# Minibinder variants against a DUF2383 domain-containing protein from Pseudovibrio

The surface this binder covers is mostly helical: a strip of leucines, valines and alanines, with acidic side chains along one edge and an arginine on the other. It belongs to a DUF2383 domain-containing protein from Pseudovibrio, and the sequence used may be just one domain of it. None of the binders described here was made or tested, so all structures and binding effects are predictions.

Target sequence: MDDSACAPSATNTIDNELDEVLIAVSDLENLAYFQQLVLSERMNQSSERDALFTLHYALRDRIEALRKTCGVLQQVVDPQPISTTLTLLE

Starting design, a 70-residue minibinder: DSLIYDAAERIHDALLKKLKKLEKQGSKKATIAIKSFDKKKKLMEKNKDNPIMLIDLAIELFKEFIAVLQ

Predicted complex (target, then binder):
Amino acid sequence: MDDSACAPSATNTIDNELDEVLIAVSDLENLAYFQQLVLSERMNQSSERDALFTLHYALRDRIEALRKTCGVLQQVVDPQPISTTLTLLE
Amino acid sequence: DSLIYDAAERIHDALLKKLKKLEKQGSKKATIAIKSFDKKKKLMEKNKDNPIMLIDLAIELFKEFIAVLQ
Repeated sequence: MDDSACAPSATNTIDNELDEVLIAVSDLENLAYFQQLVLSERMNQSSERDALFTLHYALRDRIEALRKTCGVLQQVVDPQPISTTLTLLE
Repeated sequence: DSLIYDAAERIHDALLKKLKKLEKQGSKKATIAIKSFDKKKKLMEKNKDNPIMLIDLAIELFKEFIAVLQ
């Protein structure tokens, strides 16, 4: 019986697939962050650097869209805690 | 490059596993989505060096999965 309604990230659904998806999105966000650091700190200004920044921003925009879509999925999967069912039993 | 493909593949595989559970529970939408997921996996495999396409495909996988739930 799962009664952890006050901890929305608790194991009330035990969803390994959702956890794997969340880790994968986080890995992409971390990759984009490190790309930004490399481009801004390790490369001199050049047309090559400009082209790489253009690619980086396109990728970053899509990773942000991916995070948003992931957020929609999280709300669809877990919009209400199970404790609502227990309330109905009274 | 290979990190992006790995992340997209992990998303695909995790959502596909959930779709197969929904298909066994009788969801016709899941059956259709599984076929689309298989096609997109092949596109991902052919385009490992195209990070923009890989992320776009992952976004579409999420959208298709959400549509199955609704």

At the start, the binder's first helix lay along the target from Asp15 to Leu31, mixing nonpolar contacts with salt bridges. Its third helix mainly followed the target's Leu55 to Val76 stretch. Each round edited the best design so far and was compared with it.

## Round 1: A7V and I59L

What A7V and I59L produced together was much weaker predicted binding. Binder Val7 touched target Ala24 and Leu28, as the alanine had. Binder Leu59 kept the isoleucine's contacts with target Ala65 and Leu66 but lost Arg62, while binder Ile55 picked up target Leu66.

Valine is bulkier than alanine and less comfortable in a helix, and leucine branches at a different point from isoleucine. Either could have spoiled a close fit, and neither was kept.

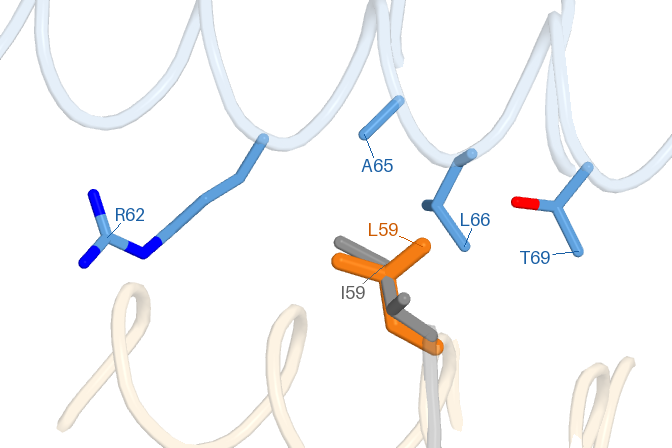
I59L beside target Arg62, Ala65, Leu66 and Thr69, with the old side chain in gray, the new one in orange and target residues in blue. Dashes in these pictures mark polar contacts in a single prediction; only those that persist from model to model count as bonds in the text.

## Round 2: A14I and L69I

Against the target, A14I and L69I made for a far worse binder in the prediction, and both were dropped. Binder Ala14 had touched target Glu17, and Ile14 reached Glu20 and Val21 as well, but binder Leu15 lost its own contact with that valine. Binder position 69 stayed against target Val76. The branched isoleucine may have displaced a useful neighbor, although the change of shape at position 69 could also have been responsible.

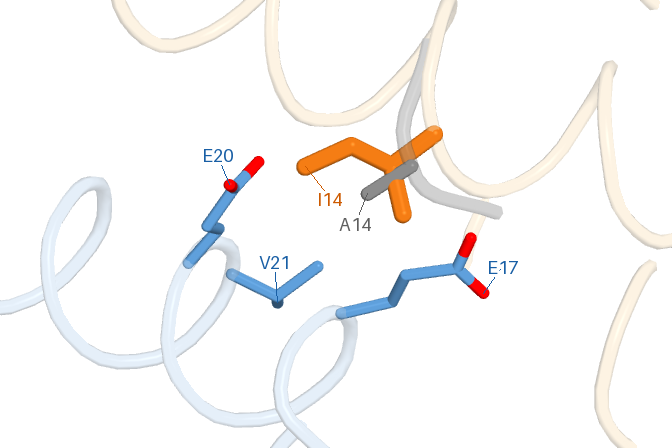
A14I with target Glu17, Glu20 and Val21.

## Round 3: K21M

Computed binding for K21M was essentially unaltered, and the edit was not kept. Binder Lys21 had formed a salt bridge with target Glu17, whereas methionine found no lasting partner. That bridge appeared dispensable, perhaps because binder Lys17 also paired with the same glutamate.

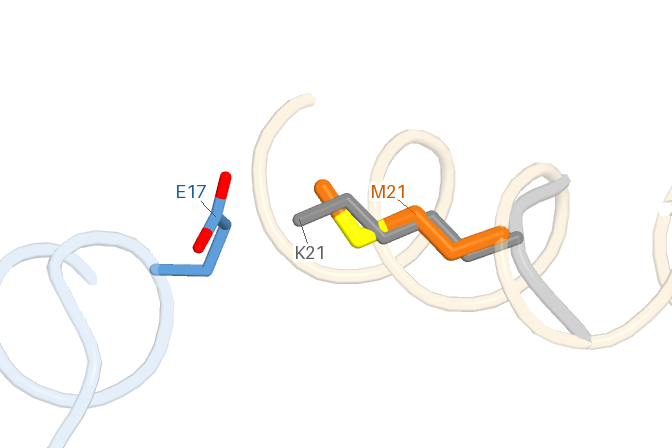
K21M with target Glu17.

## Round 4: I52R

The I52R variant was predicted to bind the target far worse and was set aside. Binder Ile52 had nestled among target Leu55, Ala58, Leu59 and Arg62. The variant could not be placed reliably on the target, so its contacts are unknown. A plausible reading is that a positive charge was unwelcome in a greasy patch already bordered by an arginine.

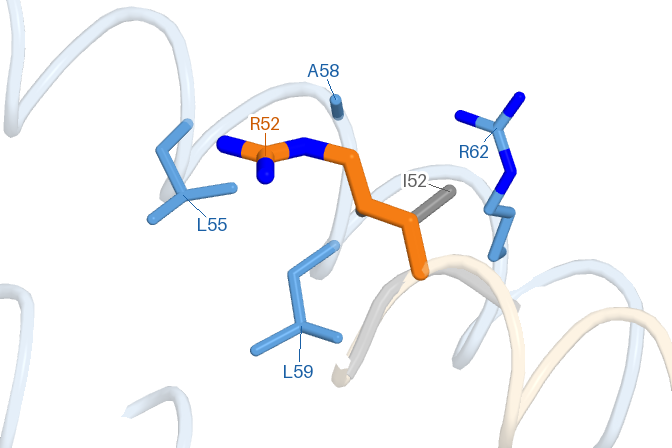
I52R laid onto the earlier design's pose, with target Leu55, Ala58, Leu59 and Arg62.

## Round 5: K18Y and K63T

Due to K18Y and K63T, the modelled interaction was undermined, so the starting design remained the best so far. Binder Lys18 had formed a salt bridge with target Asp15 and leaned on Glu17. Tyrosine gave up both and lay against target Thr13 and Ile14. Binder position 63 only grazed target Thr69, before and after. The lost charge pair is the more visible explanation, but neither edit was tried alone.

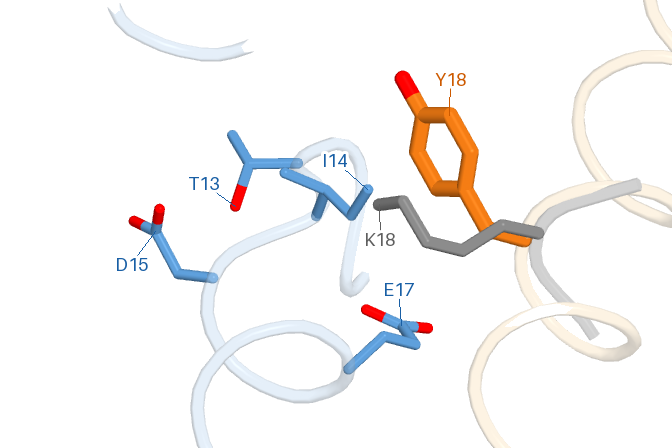
K18Y with target Thr13, Ile14, Asp15 and Glu17.

## Round 6: D1S

What D1S produced was tighter predicted binding, and this variant became the best design so far. The binder's first residue sat in a loop and made no persistent contact with the target as either aspartate or serine, so contacts do not explain the gain. Removing a negative charge may have helped against an acidic target. Ser1 was carried forward.

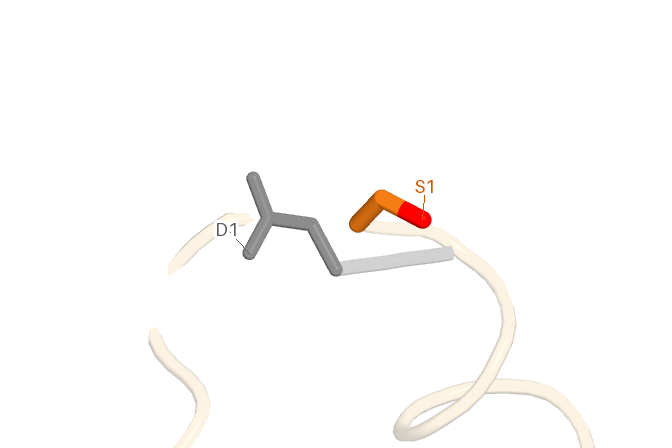
D1S, with no target residue near enough to be drawn.

## Round 7: Q25A

Against the target, Q25A made for a practically unchanged binder, as modelled. Neither glutamine nor alanine at this position in the binder's first helix engaged the target consistently, so there was apparently little to gain or lose. Gln25 stayed.

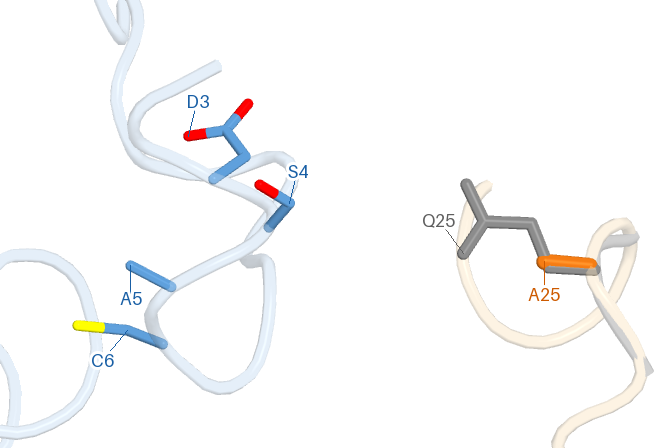
Q25A with target Asp3, Ser4, Ala5 and Cys6.

## Round 8: Q70Y

Computed binding for Q70Y was weaker, and the edit was dropped. Gln70, in the loop at the binder's C-terminus, had only brushed target Val76, while tyrosine settled against it. The closer contact does not explain the loss, though a large ring at a chain end might have stayed too exposed to be useful.

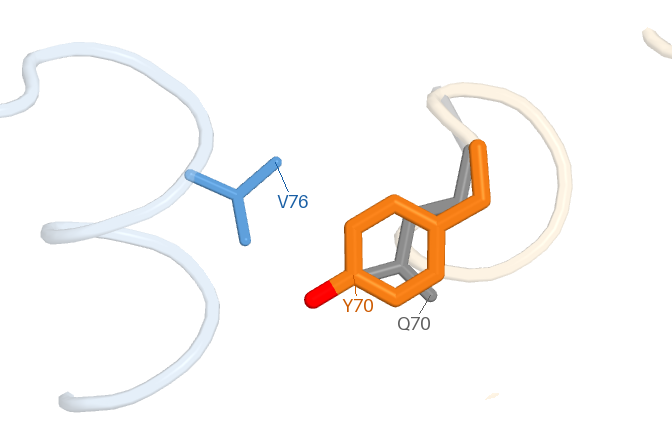
Q70Y with target Val76.

## Round 9: Q70F

The Q70F variant bound the target far worse, according to the prediction. Like tyrosine, binder Phe70 rested on target Val76, which the glutamine had hardly reached. Both rings lost ground, and the one without a hydroxyl lost more, suggesting that this terminus was better off polar. Gln70 was retained.

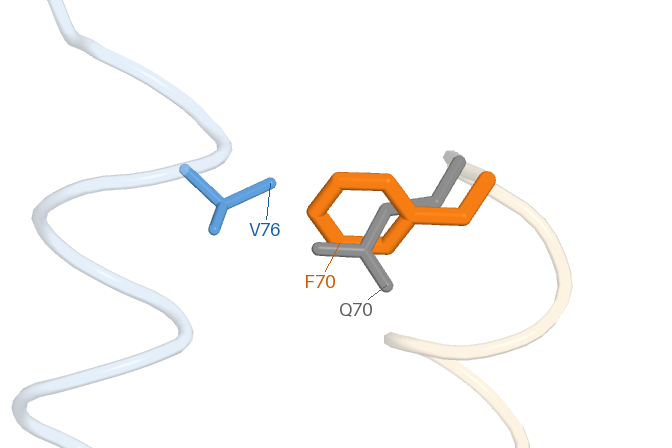
Q70F with target Val76.

## Round 10: Q25L and I66Y

With Q25L and I66Y, the predicted interaction was weakened, and neither edit was kept. Binder position 25 still had no regular partner. Binder Ile66 had sat on target Val72 and Leu73, and tyrosine kept Val72 but traded Leu73 for Val76. Binder Phe62 also lost touch with target Val25. The ring may have disturbed the seating of the third helix, although a cost from Q25L cannot be excluded.

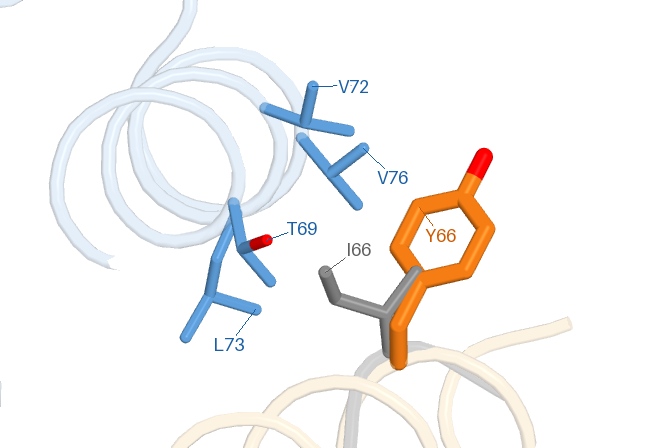
I66Y with target Thr69, Val72, Leu73 and Val76.

## Round 11: A14K

What A14K produced was about the same predicted binding, so the alanine stayed. In the best design so far, binder Ala14 touched target Glu17 and Glu20. Lysine added contact with target Val21 and a salt bridge to Glu20. Meanwhile, binder Leu3 came off target Leu31, and binder Lys21 lost its bridge to target Glu17. Gains and losses may have cancelled. Since a long side chain was tolerated here, size alone at position 14 is unlikely to explain round 2.

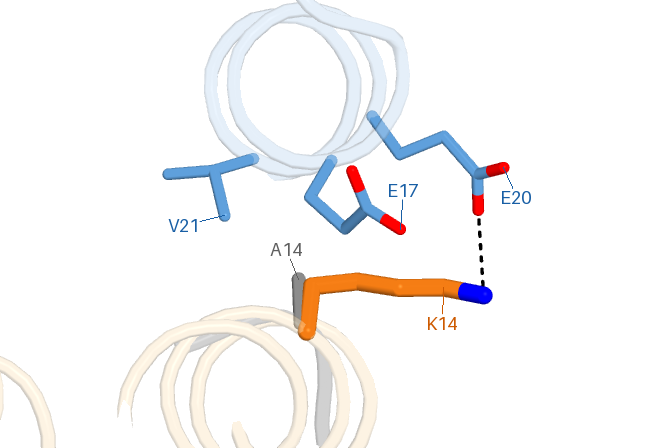
A14K with target Glu17, Glu20 and Val21.

## Round 12: L3A

Against the target, L3A made for a binder of similar predicted strength, and it was not adopted. Binder Leu3 had rested on target Leu31, which alanine scarcely reached, and binder Arg10 lost its packing against target Glu20. These contacts seem to have contributed little, perhaps because they lay at the rim of the interface.

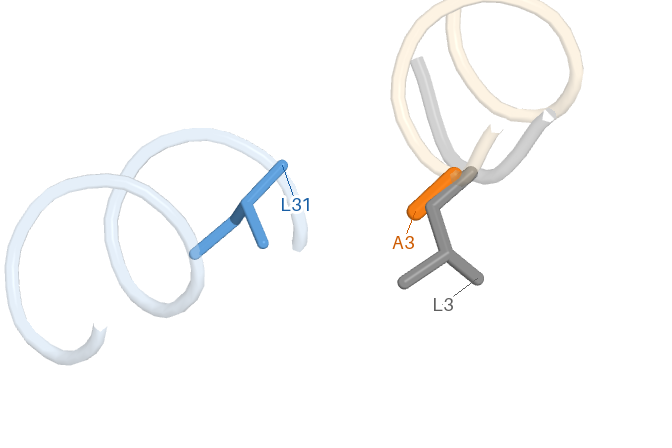
L3A with target Leu31.

## Round 13: K17Y

Computed binding for K17Y was roughly unaltered, and the lysine stayed. Binder Tyr17 still lay against target Glu17 but could not keep the lysine's salt bridge, and binder Lys21 lost its bridge to that glutamate too. Together with round 3, this suggested that charge pairing with target Glu17 was worth little, as is common where water competes for the charges.

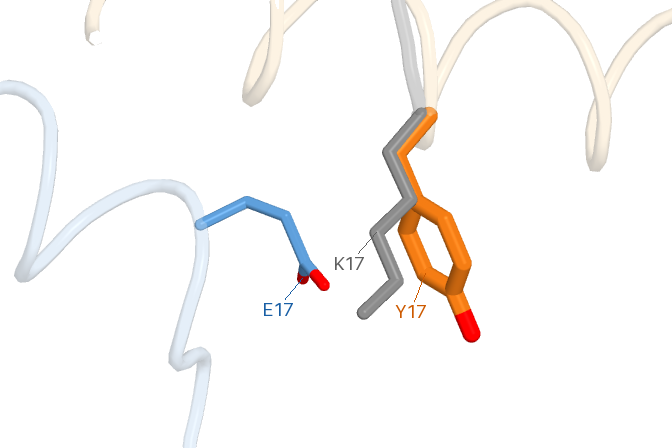
K17Y with target Glu17.

## Round 14: I11K and F65I

The variant with I11K and F65I was expected to bind far worse and was discarded. Binder Ile11 had sat on target Ala24. Lysine instead lay against target Glu17 and Val21, formed salt bridges with Glu17 and Glu20, and hydrogen-bonded to the Glu17 backbone. Binder Ile65 kept the phenylalanine's contact with target Leu73 and added Ile14.

The changes spread along the first helix. Binder Lys18 gained target Thr13 and a bridge to Glu17, and binder Leu22 reached target Ala10. At the other end, binder Leu3 lost target Leu31, and binder Ile4 lost target Leu28 and Leu31. The pair of edits may have shifted the helix, exchanging nonpolar packing for less valuable polar contacts.

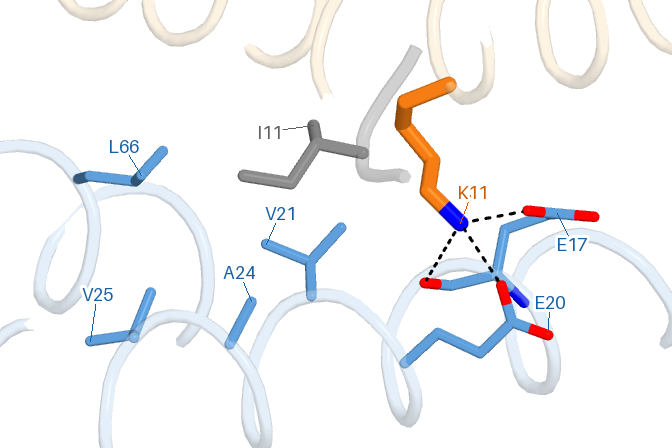
I11K with target Glu17, Glu20, Val21, Ala24, Val25 and Leu66.

## Round 15: I4F and F62V

Due to I4F and F62V, the modelled interaction was reinforced, and both joined Ser1 in the best design so far. Binder Ile4 had touched target Leu28, Leu31 and Leu59, whereas phenylalanine touched only Leu28. Binder Val62 kept target Thr69, Cys70 and Leu73 but gave up the old ring's reach to Val21, Val25 and Leu66.

Elsewhere, binder Ile11 gained target Val21 and binder Ala58 gained target Leu66, while binder Ile52 lost target Ala58. Removing a bulky central ring may have let its neighbors settle closer, but the credit cannot be divided between the edits. Notably, both edited positions touched less of the target in the better-ranked design.

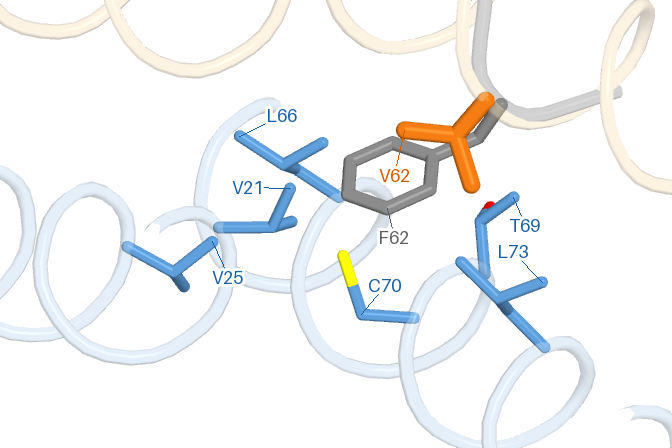
F62V with target Val21, Val25, Leu66, Thr69, Cys70 and Leu73.

## Round 16: I11Y and I59N

What I11Y and I59N produced was much weaker computed binding, and both were dropped. Binder Tyr11 kept the isoleucine's contacts with target Val21 and Ala24, reached Leu66 and Cys70, and hydrogen-bonded to the backbone of Val21 and Val25. Binder Asn59 kept target Leu66, lost Ala65 and formed a hydrogen bond with Thr69. Binder Val62 lost target Cys70. Burying polar groups means stripping water from them, and the new bonds probably did not repay that cost.

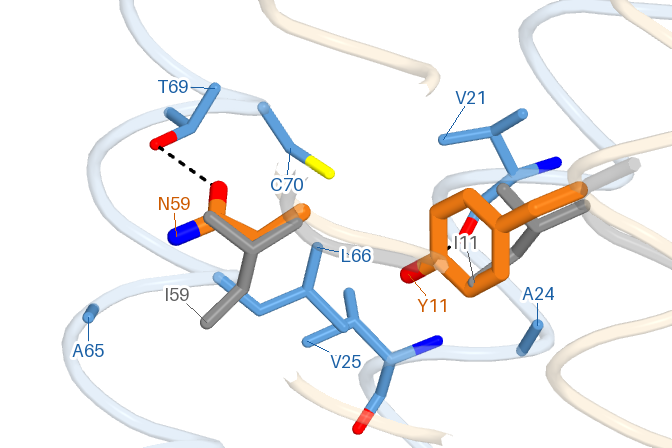
I11Y and I59N with target Val21, Ala24, Val25, Ala65, Leu66, Thr69 and Cys70.

## Round 17: F4W

Against the target, F4W made for an essentially unchanged binder in the prediction, so Phe4 stayed. Binder Trp4 extended beyond target Leu28, the phenylalanine's partner, to Leu31 and Leu59. This leucine patch apparently had room for a larger ring without rewarding the extra coverage.

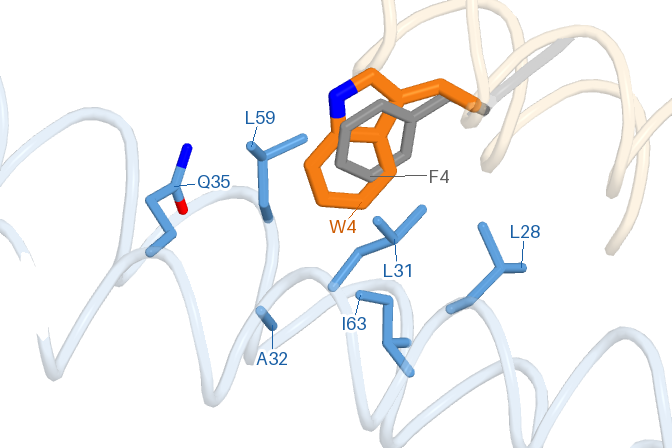
F4W with target Leu28, Leu31, Ala32, Gln35, Leu59 and Ile63.

## Round 18: P51V

Computed binding for P51V was about the same, and the proline was retained. Both residues, early in the binder's third helix, touched target Leu59. With valine, binder Ile52 gained target Ala58 and binder Ile55 gained target Leu28, to no evident benefit. Proline is often comfortable at the start of a helix, so there may have been no strain to relieve.

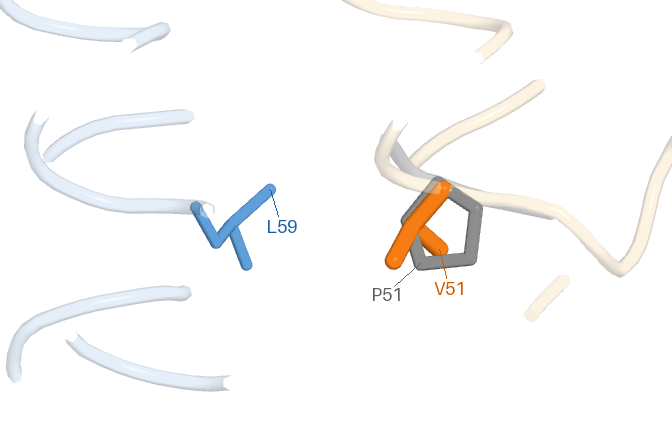
P51V with target Leu59.

## Round 19: F4W and D56Q

The variant with F4W and D56Q was predicted to bind about equally well and was not adopted. Binder Trp4 added target Leu31, Ala32 and Leu59 to the existing Leu28 contact. Binder Gln56 replaced the aspartate's salt bridge to target Arg62 with a hydrogen bond, and binder Lys63 came to rest on target Thr69. Because F4W alone had been neutral, the charge at position 56 appeared unnecessary, at least while a polar contact remained.

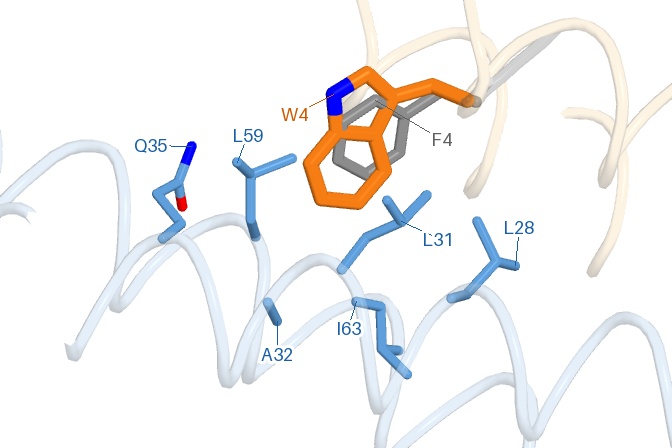
F4W with target Leu28, Leu31, Ala32, Gln35, Leu59 and Ile63.

## The final design and what the target wants

The best design overall came from round 15 and carried D1S, I4F and F62V. Its predicted binding was far better than that of the start, and its interface was modelled with confidence.

Final sequence: SSLFYDAAERIHDALLKKLKKLEKQGSKKATIAIKSFDKKKKLMEKNKDNPIMLIDLAIELVKEFIAVLQ

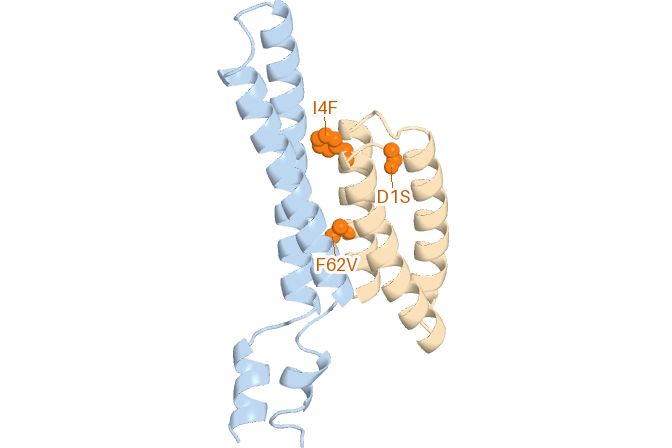
The whole final complex, with the target in pale blue, the binder in pale orange and the side chains that differ from the start as orange spheres.

The predictions favored a nonpolar, largely aliphatic center: binder Ile11 on target Val21 and Ala24, binder Ile52 on target Leu55, Leu59 and Arg62, and binder Ile59 on target Ala65 and Leu66. Every variant with a charged or polar group at one of these positions fared far worse, though only I52R was tried alone. Phenylalanine at binder position 4 together with a compact valine at 62 was preferred, as was serine over aspartate at position 1. Binder Ala7, Phe65, Ile66 and Leu69 completed the nonpolar face, and the paired edits that changed them all lost ground, even when the swaps looked conservative.

The rim was more forgiving, with binder positions 3, 14, 17, 21, 51 and 56 each tolerating a substitution. Among the salt bridges edited, only that from binder Lys18 to target Asp15 looked worth protecting, and that evidence came from a paired edit. Overall, the predictions favored keeping polar groups out of the center, avoiding aromatic rings at binder position 70, and choosing side chains for their fit, since extra contacts alone did not reliably help.